User: An arginine projects from a helix at the binding site of this target, a Lar family restriction alleviation protein from Collinsella. How does the starting antibody Fv meet it?

Target: MDILPCPFCGNSDIEPSRYDVDMYDGTDGVTVYDVRMIMNCGDCNMHMIGPDGIADSIDDAEDTARILLIRQWNARWTPSDRGADELV

Starting Fv: VH: EVQLVESGGGLVQPGGSLRLSCAASGFTFSNSYMHWVRQAPGKGLEWVAYIYPANGLTSYADSVKGRFTISADTSKNTAYLQMNSLRAEDTAVYYCARESDSGVLVLEYWGQGTLVTVSS VL: DIQMTQSPSSLSASVGDRVTITCRASQSVSLFLAWYQQKPGKAPKLLIYSATSLQSGVPSRFSGSRSGTDFTLTISSLQPEDFATYYCQQSLYEEFTFGQGTKVEIK

Predicted starting complex, target first:
Amino acid sequence: MDILPCPFCGNSDIEPSRYDVDMYDGTDGVTVYDVRMIMNCGDCNMHMIGPDGIADSIDDAEDTARILLIRQWNARWTPSDRGADELV
Amino acid sequence: EVQLVESGGGLVQPGGSLRLSCAASGFTFSNSYMHWVRQAPGKGLEWVAYIYPANGLTSYADSVKGRFTISADTSKNTAYLQMNSLRAEDTAVYYCARESDSGVLVLEYWGQGTLVTVSS
Amino acid sequence: DIQMTQSPSSLSASVGDRVTITCRASQSVSLFLAWYQQKPGKAPKLLIYSATSLQSGVPSRFSGSRSGTDFTLTISSLQPEDFATYYCQQSLYEEFTFGQGTKVEIK
């Protein structure tokens, strides 16, 4: 899954990282994990916290949250043929 | 009520071109991922492409990259599939679909489909 | 490249039967697995999302389950309207891939 460059500075060396994890008991006593991921551009210090990923394993919750963050990040990207002046 | 109506299917020769349309209503078109999925006669489903209309973000299956272009016109609530360099294996019913907005990457609403036949 | 293999390719069953359809992924797809129903001449209809979650408006006789990379759609008591073709679909990392389908026919 492609991660588009930072929409403000064009940095392409960025990766999602874990922002937080919450745990609680579900209705049947199964542990439920709630993960959020963060995208942080080290060049311009722009950041984005993605939607919650919720599952009964931490790996599944993180996978969900990671994909949702990348989609949110990519959805804010503007094609370069519209001119960089509109981004700044 | 969500509605998706495809049009533009027909008979075309190999190497030819065709443009499909998907007219959408009943939801916020610009903020919904729109997909094309095809089904060859008697065969299974094959994902083709998606677009996010608000910014034109797209993705394509390898089988159509470089030949097909998905686009959207938010003023008309319509997605398009421009198909160029058509081959016999592109013969299929083409469905447009709206992805669920719950973030689970599934195709919740589908149109009726439009038939594309690529034949000499 | 994630491949989705459904089994069986077709089956015959009677009204009231319990029907089980299996989908196997060639690698982990996490929870990104859906099941669709398609009747002849109609578009597919979403039944199950996130491997086990029932779509709104879908009868409770349909259920999904997951064990590693093996996914199962179960119809607990087959009804006349359930004779159709069923497809699984994975969407991990936006790599949308359908299984080849399972046709459920009246016996």
């Amino acid at each position: 899954m492609d991660i588009l460059p930072c929409p403000f500075c064009g940095n392409s060396d960025i990766e999602p990282s874990r922002y937080d994890v919450d745990m609680y008991d579900g209705t049947d006593g199964v542990t439920v994990y709630d993960v959020r991921m963060i995208m942080n551009c080290g060049d311009c210090n722009m950041h984005m916290i993605g939607p919650d990923g919720i599952a009964d394993s931490i790996d599944d919750a993180e996978d969900t949250a990671r994909i949702l963050l990348i989609r949110q990040w990519n959805a804010r990207w503007t094609p370069s043929d519209r001119g960089a002046d509109e981004l700044v | 009520e969500v509605q998706l109506v495809e049009s533009g299917g027909g008979l075309v020769q190999p190497g030819g071109s065709l443009r499909l349309s998907c007219a959408a209503s009943g939801f916020t078109f610009s903020n919904s991922y729109m997909h094309w999925v095809r089904q060859a006669p008697g065969k299974g489903l094959e994902w083709v492409a998606y677009i996010y209309p608000a910014n034109g973000l797209t993705s394509y299956a390898d089988s159509v990259k470089g030949r097909f272009t998905i686009s959207a016109d938010t003023s008309k609530n319509t997605a398009y599939l421009q198909m160029n360099s058509l081959r016999a294996e592109d013969t299929a019913v083409y469905y447009c679909a709206r992805e669920s907005d719950s973030g689970v990457l599934v195709l919740e609403y589908w149109g009726q489909g439009t038939l594309v036949t690529v034949s000499s | 490249d994630i491949q989705m293999t459904q089994s069986p390719s077709s089956l015959s069953a009677s009204v009231g039967d319990r029907v089980t359809i299996t989908c196997r992924a060639s690698q982990s797809v996490s929870l990104f697995l859906a099941w669709y129903q398609q009747k002849p001449g109609k578009a597919p209809k979403l039944l199950i999302y996130s491997a086990t979650s029932l779509q709104s408006g879908v009868p409770s006789r349909f259920s999904g389950s997951r064990s590693g990379t093996d996914f199962t759609l179960t119809i607990s008591s087959l009804q006349p309207e359930d004779f159709a073709t069923y497809y699984c679909q994975q969407s991990l990392y936006e790599e949308f891939t359908f299984g080849q389908g399972t046709k459920v026919e009246i016996k």

Expert: That arginine, R71, forms salt bridges with heavy E99 and light E94, while heavy Y33 and heavy L105 rest against it. Antibody residues are marked heavy or light, and the rest are the target's, numbered sequentially along each chain. Every structure and outcome here reflects a prediction model's view, not a laboratory measurement.

User: What does the first round give, with heavy Y33F, heavy E99Y and light E94N?

Expert: Predicted binding is far weaker. Both glutamates that paired with R71 become neutral, a plausible cause, but the variant cannot be placed reliably and the mutations' effects are entangled.

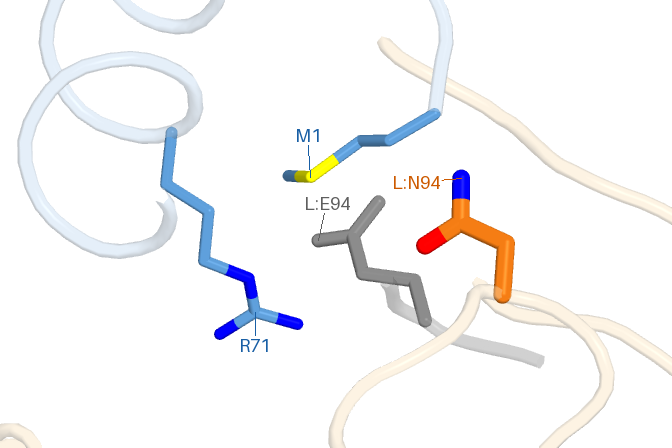
Light E94N overlaid on the earlier pose near M1 and R71, with the old side chain gray, the new orange and target residues blue. Only one of the repeated predictions is pictured each time, with dashes for its possible hydrogen bonds; the text counts only contacts that most of the models share.

User: And heavy Y33F alone?

Expert: It is predicted to bind worse than the start. The ring still lies against R71, while light S30 loses its hydrogen bond to D60. The tyrosine hydroxyl seems useful, though the contacts don't show why.

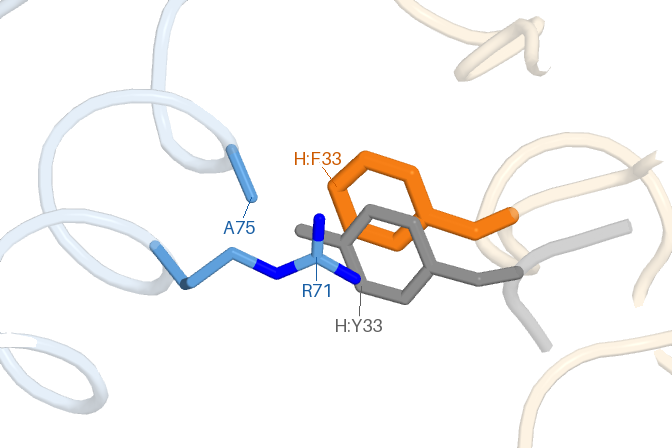
Heavy Y33F beside R71 and A75.

User: What about heavy E99I?

Expert: Predicted affinity decreases, and no dependable pose emerges. Isoleucine cannot form this CDR-H3 glutamate's salt bridge with R71, which suggests the charge matters.

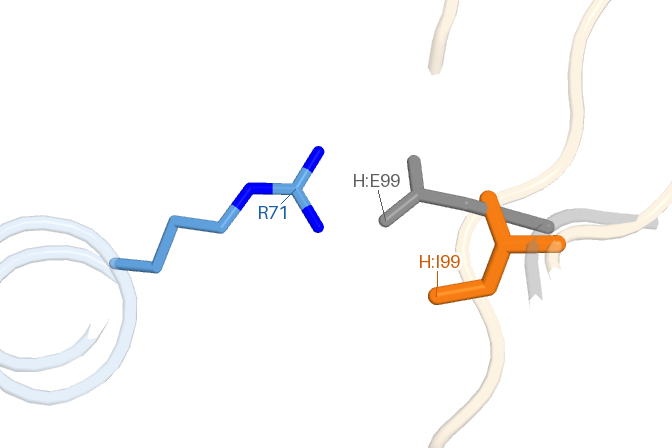
Heavy E99I near R71, overlaid on the earlier pose.

User: How does heavy L105I fare?

Expert: Predicted affinity increases, making this the best design so far. Both isomers touch R71, but branching nearer the backbone may reseat CDR-H3. The pose shifts: heavy N55 meets W77, light S28 meets D60, and light S30 moves its hydrogen bond from D60 to the I54 backbone. Light F32 leaves T64 and I67.

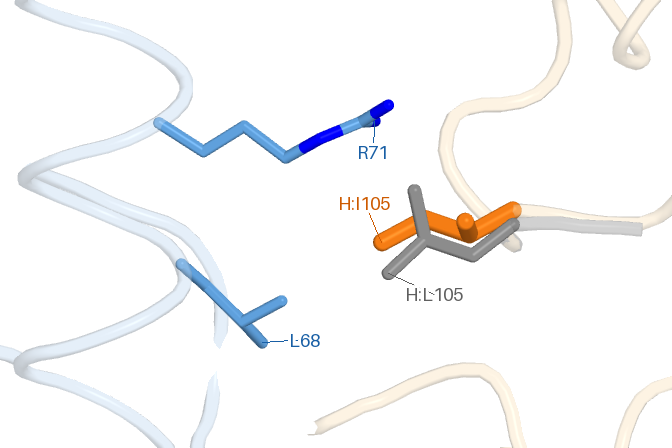
Heavy L105I by L68 and R71, with the old binder overlaid on the new pose.

User: On that design, what do light S28Y, light L31K and light F96Y do?

Expert: They weaken predicted binding. Light Y28 keeps the D60 contact, reaches A55 and hydrogen bonds to the I54 backbone, but light S30 loses its own bond there, and light R66 its salt bridge with D56. Neither light K31 nor light Y96 holds a contact, so the losses may outweigh the gains.

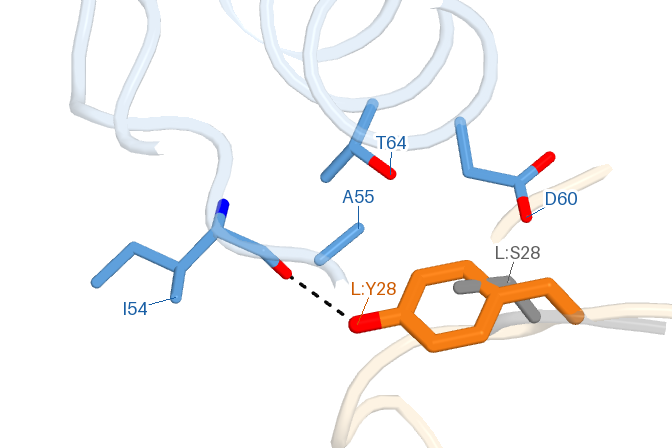
Light S28Y among I54, A55, D60 and T64.

User: What happens with heavy Y52G?

Expert: Predicted affinity decreases sharply. Glycine removes the CDR-H2 ring that covered A75, the pose moves, and heavy N55 loses its hydrogen bond to the W77 backbone. The ring probably helps position this loop.

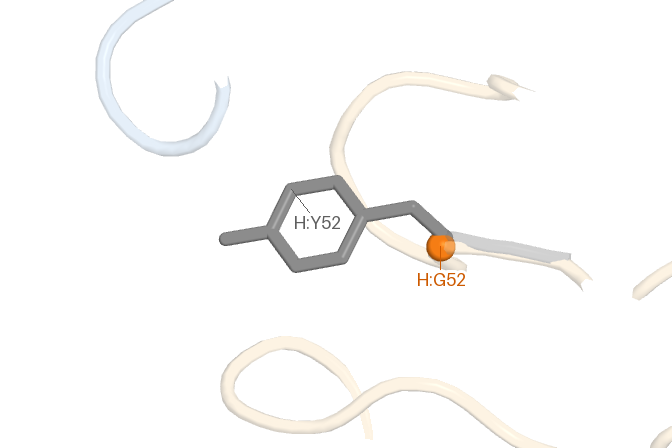
Heavy Y52G, with the old binder overlaid on the new pose.

User: And heavy L57T, in the same loop?

Expert: It is predicted to bind far worse. Leucine only grazed L4 and N74, and threonine makes no lasting contact. The antibody shifts, and light S30 loses its bond to I54. Leucine's nonpolar reach may help, but such faint contacts hardly explain so large an effect.

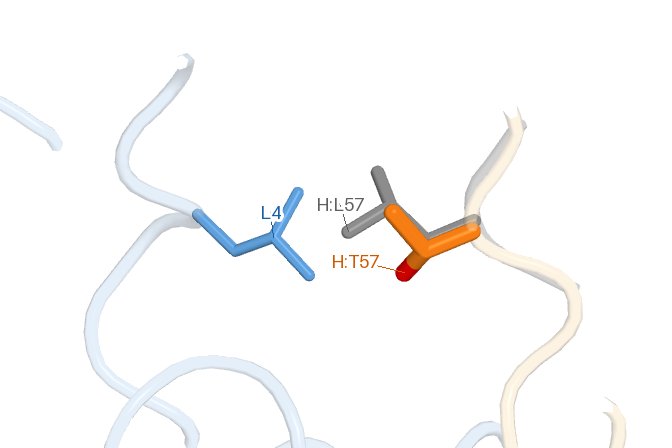
Heavy L57T near L4, with the old binder overlaid on the new pose.

User: What comes of heavy Y33I, heavy I105L and light F32G together?

Expert: Predicted binding is much weaker, with no trustworthy pose. The round strips the rings that lay against R71 and L68 and reverses the earlier favorable mutation. Any of these could contribute.

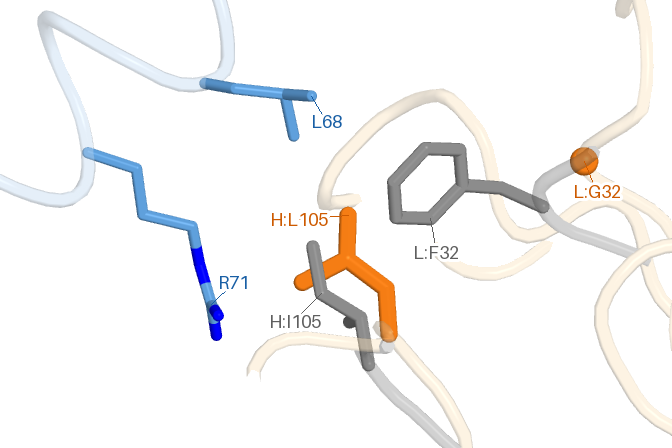
Heavy I105L and light F32G near L68 and R71, overlaid on the earlier pose.

User: How about heavy G103I, light S30I and light L92I?

Expert: This variant is predicted to bind better, and all three join heavy L105I in the best design so far. Light I30 gives up serine's bond to I54 and lies along D60 and D63. Light I92 touches I67, where leucine also reached T64 and L68. In the shifted pose, light F32 regains T64 and I67, and heavy L57 settles against L4. Heavy I103, like the glycine, has no stable contact. A snugger fit along the helix is plausible, but no single mutation can be credited.

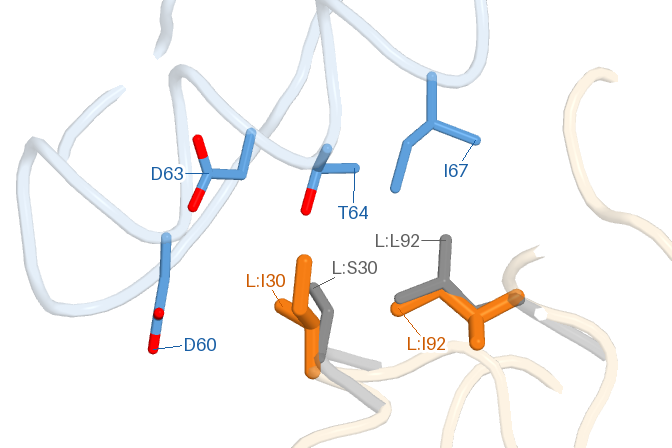
Light S30I and light L92I by D60, D63, T64 and I67, with the old binder overlaid on the new pose.

User: From there, what about heavy Y52Q, light L31Y and light I92N?

Expert: Predicted affinity decreases greatly. Heavy Q52 only skims A75, light N92 lets go of I67, and light Y31 brushes I54 as leucine did. The pose changes and heavy N55 loses W77. Polar amides probably substitute poorly for those packing side chains.

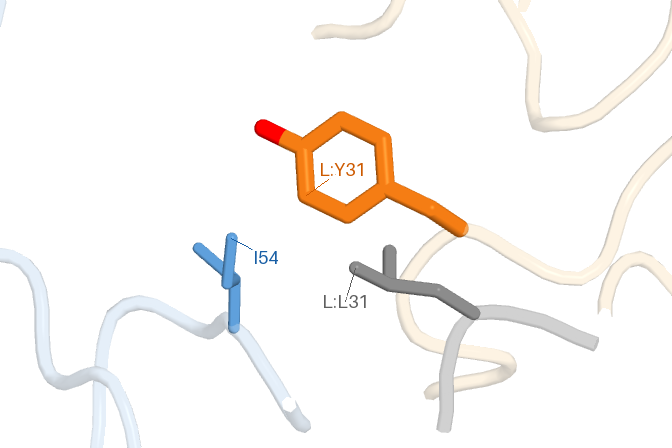
Light L31Y next to I54.

User: And heavy Y52F, light I30L and light F96R?

Expert: The combination is predicted to bind worse. The first two keep their contacts, but light R96 puts a positive charge near R71, which phenylalanine merely grazed. Repulsion is a likely cost, and light Y93 also loses I67.

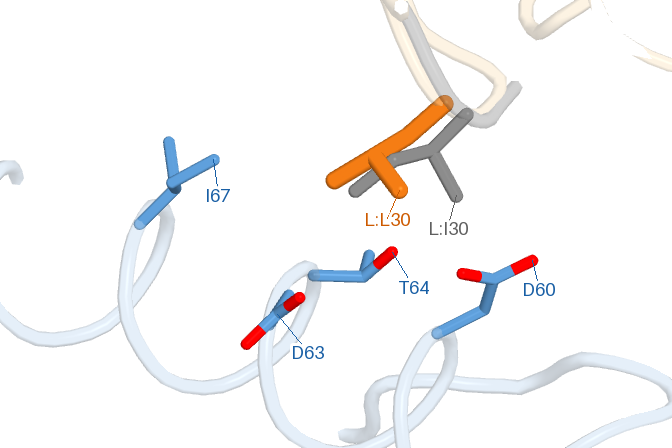
Light I30L beside D60, D63, T64 and I67.

User: What follows from heavy I105G, light I30S and light I92Y?

Expert: Predicted binding is weaker. Light S30 hydrogen bonds to D60 and light Y92 adds D63, yet heavy G105 scarcely reaches R71, light F32 loses L68 and light Y93 loses I67. The new contacts apparently don't repay the lost packing.

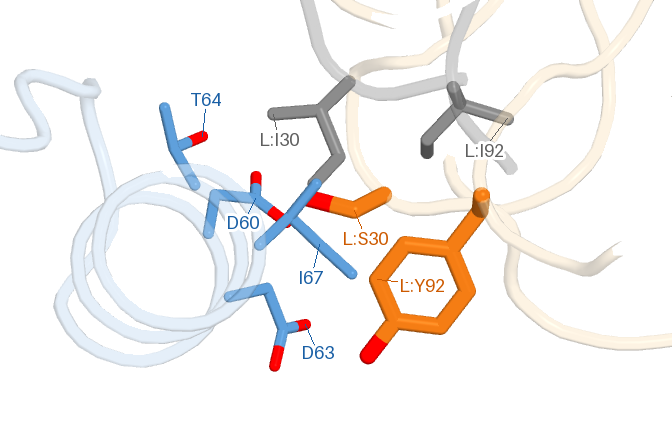
Light I30S and light I92Y with D60, D63, T64 and I67.

User: How does a round with heavy Y33S, heavy I103M and light I30V go?

Expert: Predicted affinity decreases steeply. Heavy M103 gains P51 and Q72, and light V30 retains D60 and D63, but heavy S33 hardly meets R71. The missing ring is the likeliest cause.

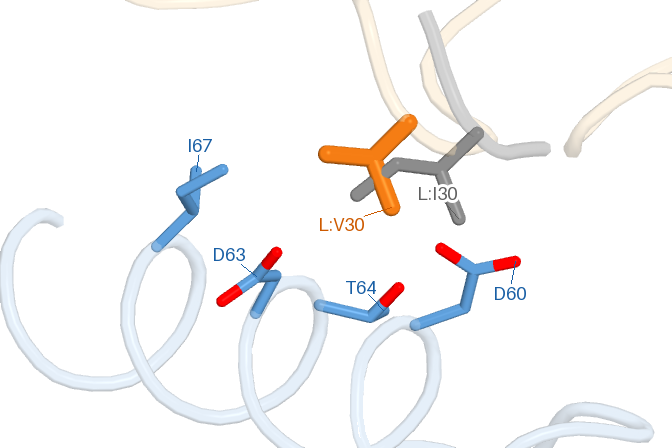
Light I30V near D60, D63, T64 and I67.

User: What does light F96W do alone?

Expert: Predicted binding is essentially unchanged, so phenylalanine stays. Either ring only brushes R71, and the extra bulk seems to add nothing.

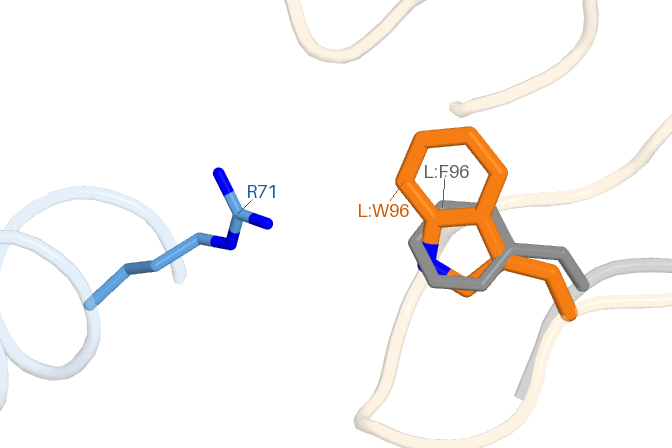
Light F96W beside R71.

User: And heavy Y33L, heavy Y50E and heavy I103P?

Expert: That design is predicted to bind much worse. Heavy P103 reaches L68, but heavy L33 only skims R71, and heavy E50 forms no salt bridge where tyrosine grazed that arginine. Light E94 also ends up near the like-charged D2. An added acid apparently doesn't make up for the lost rings.

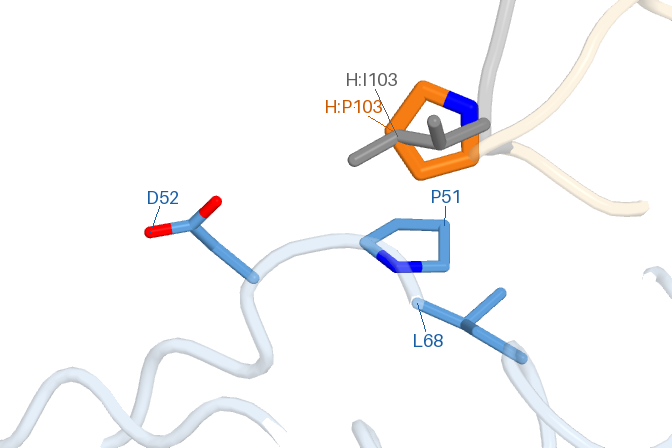
Heavy I103P near P51, D52 and L68.

User: What about heavy Y33A, heavy Y50S and light F96G?

Expert: Predicted binding becomes far weaker. Three rings bordering R71, closely or loosely, give way to small residues with no lasting target contact, probably leaving the arginine poorly enclosed.

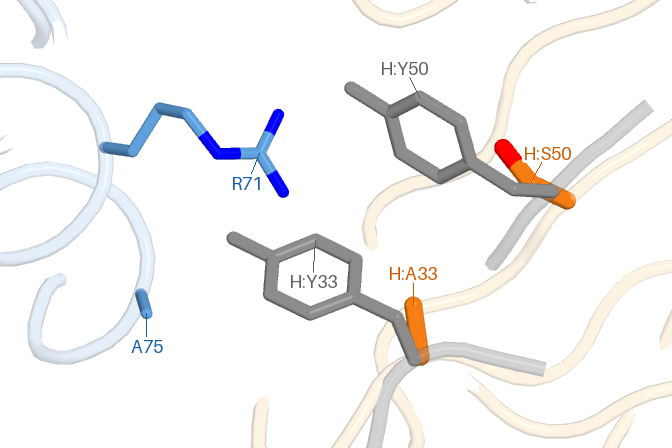
Heavy Y33A and heavy Y50S by R71 and A75.

User: Which design is best overall, and what does this target want?

Expert: The best carries heavy G103I, heavy L105I, light S30I and light L92I. It is predicted to bind far better than the start, with moderate confidence in the modelled interface.

Final Fv: VH: EVQLVESGGGLVQPGGSLRLSCAASGFTFSNSYMHWVRQAPGKGLEWVAYIYPANGLTSYADSVKGRFTISADTSKNTAYLQMNSLRAEDTAVYYCARESDSIVIVLEYWGQGTLVTVSS VL: DIQMTQSPSSLSASVGDRVTITCRASQSVILFLAWYQQKPGKAPKLLIYSATSLQSGVPSRFSGSRSGTDFTLTISSLQPEDFATYYCQQSIYEEFTFGQGTKVEIK

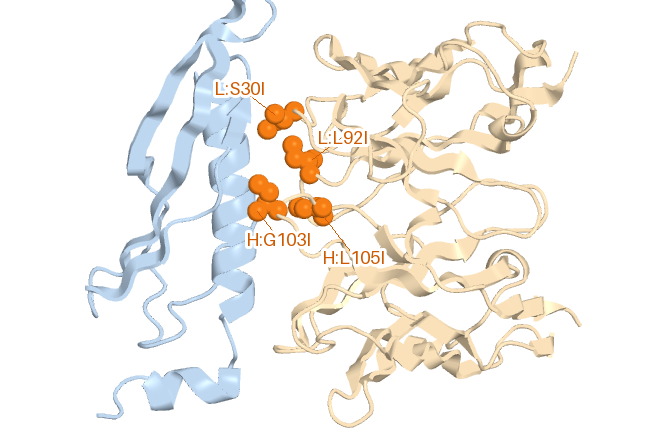
The whole final complex, with the target pale blue, the binder pale orange and side chains that differ from the start as orange spheres.

The predictions favor surrounding R71 with acids at heavy E99 and light E94, a tyrosine at heavy Y33 and a branched nonpolar side chain at heavy I105. This suits an arginine, which offers both a charge to pair and a flat face to cover.

Around N74, A75 and W77, they favor the amide of heavy N55 for backbone hydrogen bonds, flanked by aromatic heavy Y52 and nonpolar heavy L57. Along the helix from D60 to L68, they favor packing by light I30 and light I92, supported only as part of a group, and by the rings of light F32 and light Y93, with light R66 pairing with D60.

They argue against removing the acids near R71, placing a positive charge beside it, or trading the packing residues for small or polar ones.